Student: The target is the ethyl tert-butyl ether degradation protein EthD, from Pseudomonadota.
Target sequence: MTAKGVFIVRAEVPEADRAEFEDWYQNEHLGEAEKMFNATGAWRGWSQVDSAIHMAFYEFASVEAAVAIQESAALQTLIGKFDEAWGDRVSRTREVIAVAG
Starting minibinder: SEEAEREAERAPDYVNVDGRQIVVFTARQFFRAVEEEGGVNLAELSPEEREEALEAIIEEYAENGIRVLISHINFEEELEEFAEEEAAAAQ

Tutor: All structures and binding effects here come from computation, not from measurement.

Student: What does the binder mutation L69D do?

Tutor: Leu69, on the third strand, rests against target Phe57, Ile97 and Val99. Aspartate is expected to reduce affinity. No reliable pose emerges, but burying a charge among hydrophobic side chains is probably costly. The starting design remains the parent, the best design so far.

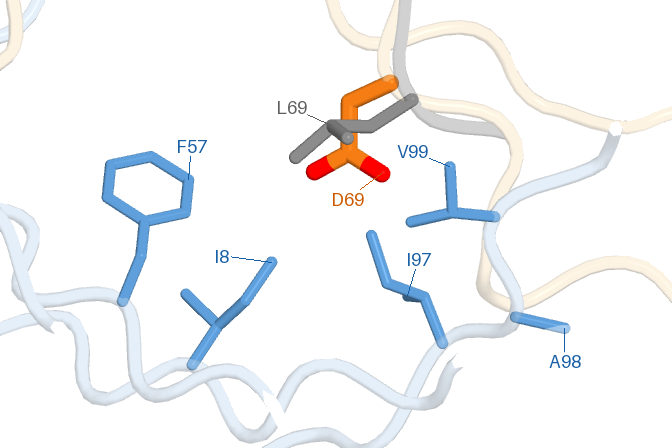
L69D overlaid on the parent's pose near target Phe57, Ile97 and Val99, with the old side chain gray, the new orange and target residues blue. Throughout, dashed lines are the polar contacts of just the one model drawn; only those that persist from model to model count as bonds in the text.

Student: What about D13F+E76L?

Tutor: Asp13, on the first strand, forms a salt bridge with target Arg10, while helical Glu76 has no steady contact. The pair is expected to reduce affinity and is dropped. Its placement is uncertain; losing the salt bridge is a plausible cause, though neither mutation is isolated.

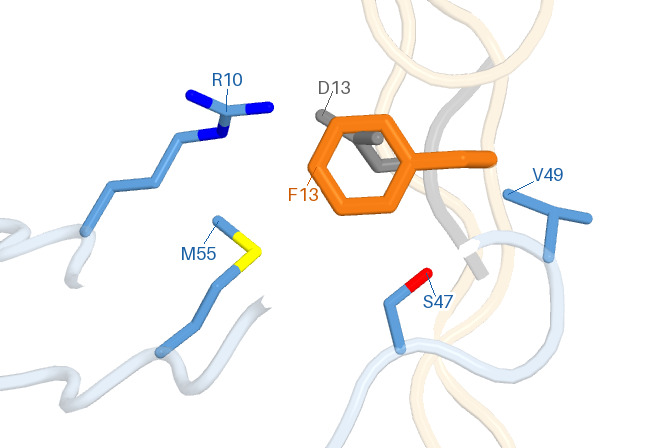
D13F beside target Arg10 and Met55.

Student: And H72Y+I73A?

Tutor: Both lie in a binder loop, where His72 packs against target Ala98 and Ile73 has no stable partner. Predicted affinity is about the same, so the parent stays. Tyr72 still meets Ala98, and added contacts elsewhere, with target Ile8, Val99 and Ala100, bring no evident benefit.

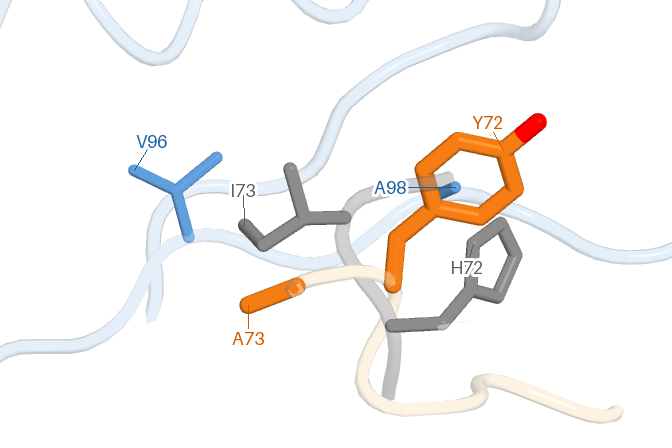
H72Y+I73A near target Val96 and Ala98.

Student: What if that unengaged isoleucine changes alone, with I73M?

Tutor: Expected affinity hardly moves, and the mutation is not kept. Met73 also finds no steady partner, although binder His72 gains a hydrogen bond to the backbone of target Ala98.

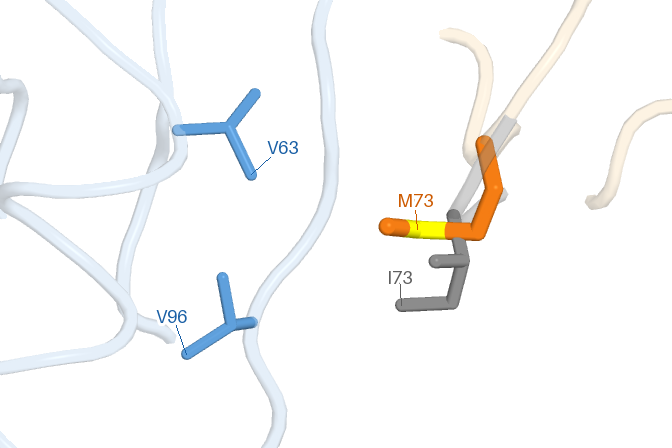
I73M with target Val63 and Val96.

Student: How does P12A+N16Q fare?

Tutor: Loop residue Pro12 grazes target Val49, and Asn16, on the first strand, lies against target Gln48. This step is predicted to be neutral, leaving the parent in place. Ala12 is just as peripheral, and Gln16 only brushes target Arg44, Gly45, Trp46 and Gln48.

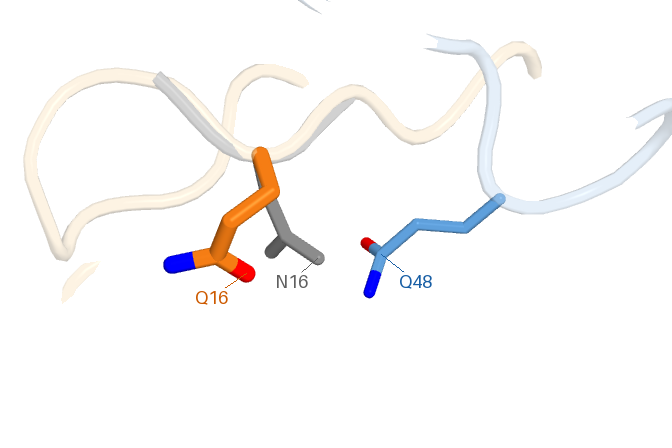
N16Q beside target Gln48.

Student: What happens with Y14L+H72L?

Tutor: Tyr14 packs against target Gln48 and shares a backbone hydrogen bond with it; His72 leans on target Ala98. Together the mutations are expected to enhance affinity, and this becomes the parent. Leu14 keeps the same contacts. Leu72 bonds backbone to backbone with Ala98 and packs along target Ala98, Val99 and Ala100, while binder Ser71 loses a hydrogen bond to target Glu95. Leucine probably suits that nonpolar stretch better than histidine, but the credit cannot be divided between the mutations.

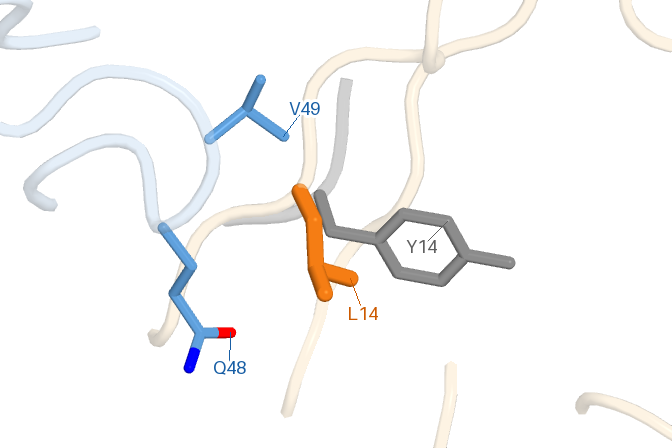
Y14L next to target Gln48 and Val49.

Student: Then what does L72E do to that contact with target Ala98 through Ala100?

Tutor: It is expected to reduce affinity, so Leu72 stays. The complex cannot be modelled with confidence; presumably glutamate would shed water there without finding a compensating charge.

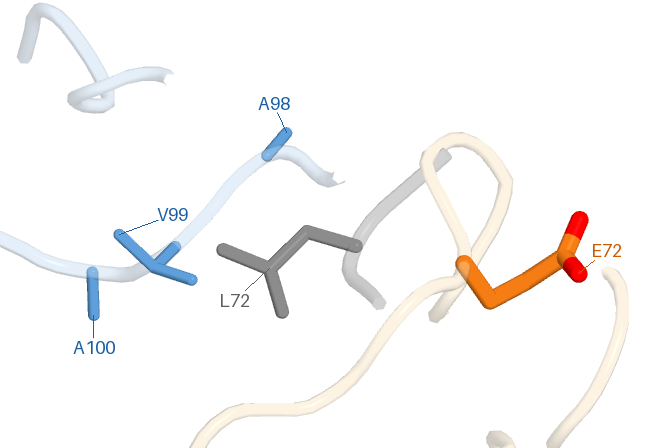
L72E overlaid on the parent's pose by target Ala98, Val99 and Ala100.

Student: And D13I?

Tutor: In this parent, Asp13 pairs with target Arg10 and touches target Met55. Isoleucine is expected to reduce affinity and is rejected. It keeps the Met55 contact but cannot form the salt bridge, which suggests that the charge matters. Elsewhere, binder Gln21 gains packing with target Gln48, and binder Leu69 loses target Ile97.

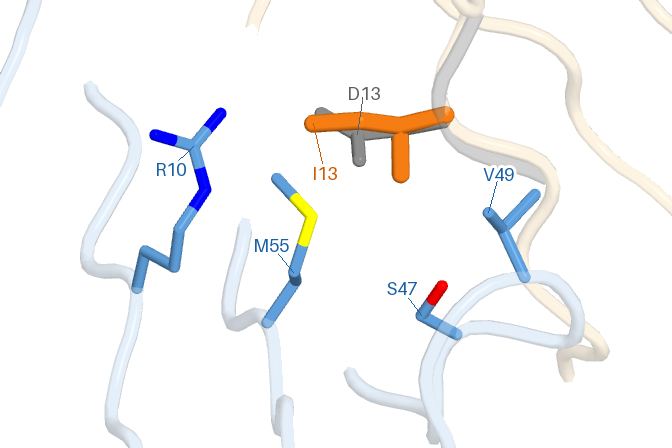
D13I near target Arg10 and Met55.

Student: What comes of V24G+L72A?

Tutor: Val24, on the second strand, contacts target Phe57, and Leu72 covers target Ala98 through Ala100. This step is expected to reduce affinity sharply, and the parent stands. There is no dependable pose. Both mutations remove hydrophobic bulk, and glycine may also loosen the strand, but their shares are unknown.

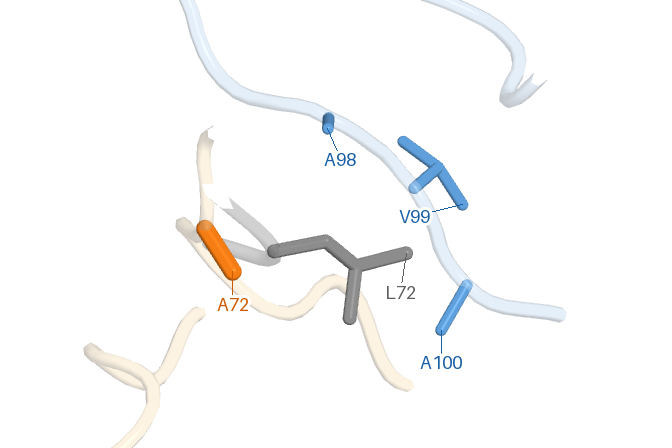
L72A against target Ala98, Val99 and Ala100.

Student: How about L69V+L72E?

Tutor: Leu69 sits on target Phe57, Ile97 and Val99, with Leu72 on the neighboring nonpolar stretch. Reduced affinity is expected, so both leucines remain. The binding geometry is unresolved. Since L72E is already unfavorable alone, this says little about valine at position 69.

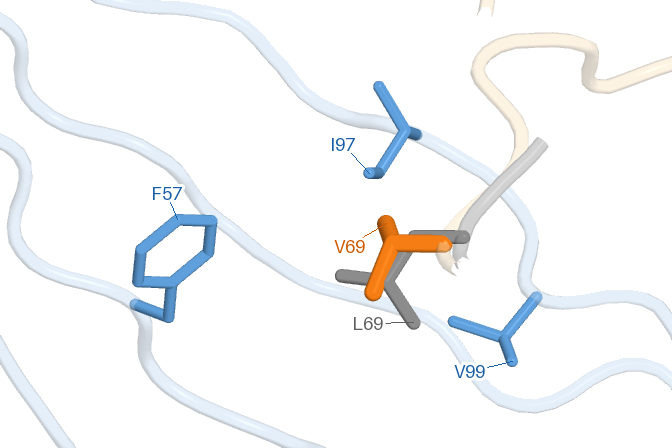
L69V among target Phe57, Ile97 and Val99.

Student: What does V15G do?

Tutor: Val15, on the first strand, nestles against target Gly45 and Phe57. Glycine is expected to reduce affinity greatly and is discarded. No trustworthy pose results. Valine favors strands and supplies nonpolar packing, so glycine probably sacrifices both advantages.

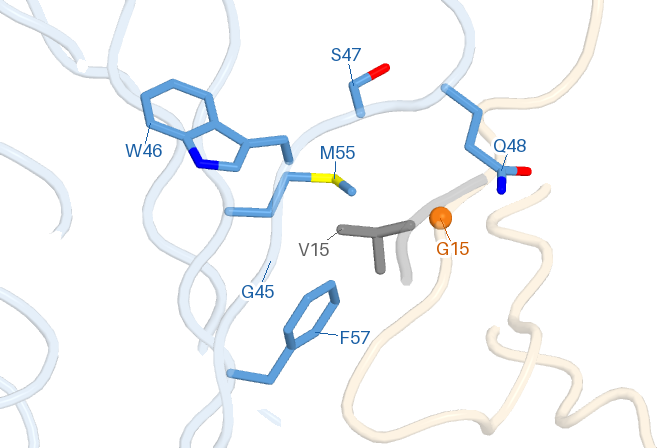
V15G with target Gly45, Trp46, Met55 and Phe57.

Student: And I73V?

Tutor: Ile73 now lightly touches target Val96 and Ala98. Little change in affinity is predicted, and the parent is retained. Val73 has no steady contact. Binder Ile70 gains target Ala100, while some contacts disappear, including binder Leu72's backbone bond. These shifts don't readily explain the even result.

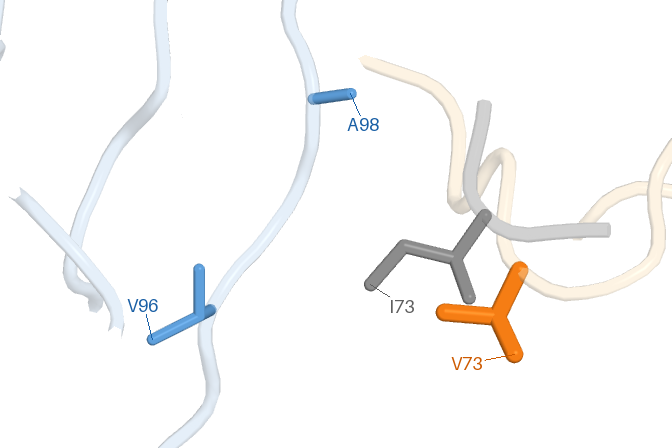
I73V near target Val96 and Ala98.

Student: What about S71D, in the same loop?

Tutor: Ser71 only skims target Ala98. Aspartate is expected to enhance affinity and joins the parent. Asp71 packs against target Ile97, with no salt bridge. It may help shape the loop, but the contacts don't show why a charge helps.

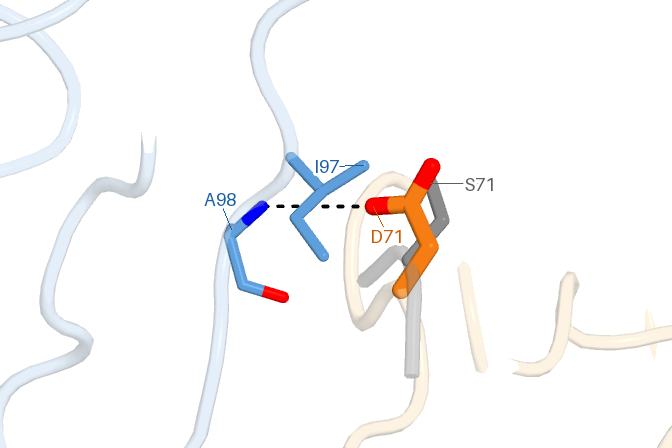
S71D beside target Ile97 and Ala98.

Student: How does I73M+F82Y turn out?

Tutor: Ile73 is in marginal contact with target Val96 and Ala98, and helical Phe82 has no steady target partner. Enhanced affinity is expected, so both mutations carry forward. Met73 packs against Val96, while Tyr82 stays unengaged. Because I73M is neutral in the starting design, the altered loop may now position methionine better, or Tyr82 may help indirectly.

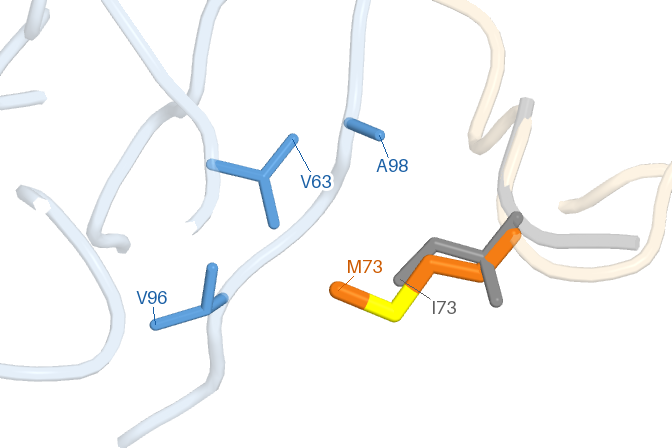
I73M with target Val63, Val96 and Ala98.

Student: And Q21L?

Tutor: Gln21, on the second strand, hydrogen-bonds to target Gln48. The mutation is expected to enhance affinity, giving a new parent. Leu21 scarcely reaches Gln48, but binder Val17 gains target Arg44, binder Leu69 replaces binder Arg67 against target Trp43, and binder Asp71 hydrogen-bonds to the backbone of target Ala98. The benefit may come from this wider resettling.

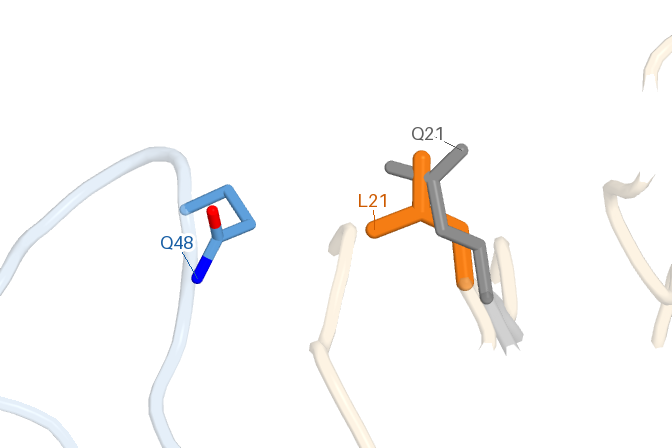
Q21L next to target Gln48.

Student: What does I22M+L69I do?

Tutor: Both strand residues contact target Trp43, and Leu69 also meets target Val99. The pair is expected to reduce affinity and is not kept. Met22 adds target Phe57, and binder Met73 adds target Ala98. However, Ile69 loses Trp43, binder Val17 loses target Arg44, and binder Asp71 approaches target Glu95. Lost packing and charge repulsion may outweigh the gains, though neither mutation can be singled out.

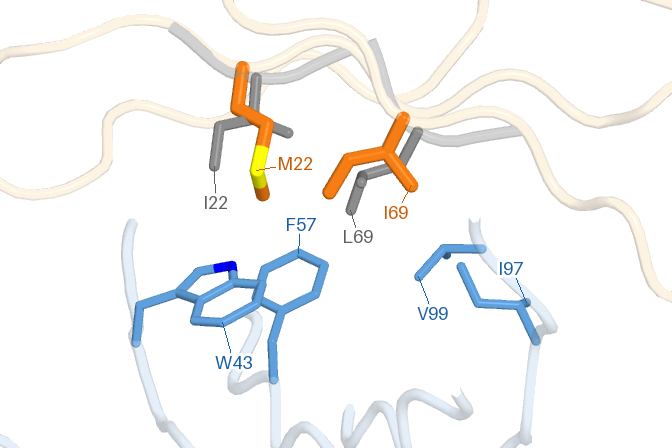
I22M+L69I among target Trp43, Phe57, Ile97 and Val99.

Student: Which design is best overall?

Tutor: The one carrying Y14L+Q21L+S71D+H72L+I73M+F82Y. Together these are expected to enhance affinity greatly over the start, and the interface is confidently modelled.
Final sequence: SEEAEREAERAPDLVNVDGRLIVVFTARQFFRAVEEEGGVNLAELSPEEREEALEAIIEEYAENGIRVLIDLMNFEEELEEYAEEEAAAAQ

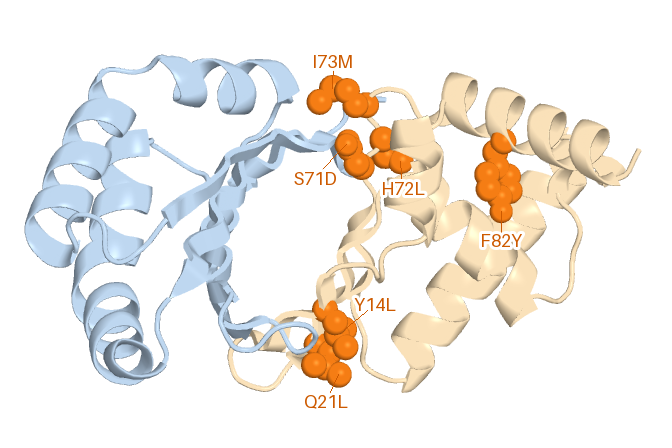
The final complex, with the target pale blue, the binder pale orange and side chains that differ from the start as orange spheres.

Student: So what does this target want from a binder?

Tutor: The predictions favor hydrophobic packing on its strands, flanked by backbone hydrogen bonds. On one side, binder Leu14 and Asn16 pair with the backbones of target Gln48 and Trp46, and binder Asp13 supplies a negative charge for target Arg10. Aliphatic side chains at binder positions 15, 17, 22, 24 and 69 cover the surface around target Trp43, Phe57 and Val99.

On the other side, they favor a binder loop of Asp71, Leu72 and Met73 along target Val96 through Ala100, with leucine providing both packing and a backbone bond. Position 73 is the more tolerant of the two hydrophobic sites.

They disfavor acidic residues at binder positions 69 and 72, a hydrophobic replacement for Asp13 and, most strongly, stripping away side chains at position 15, or at 24 and 72 together.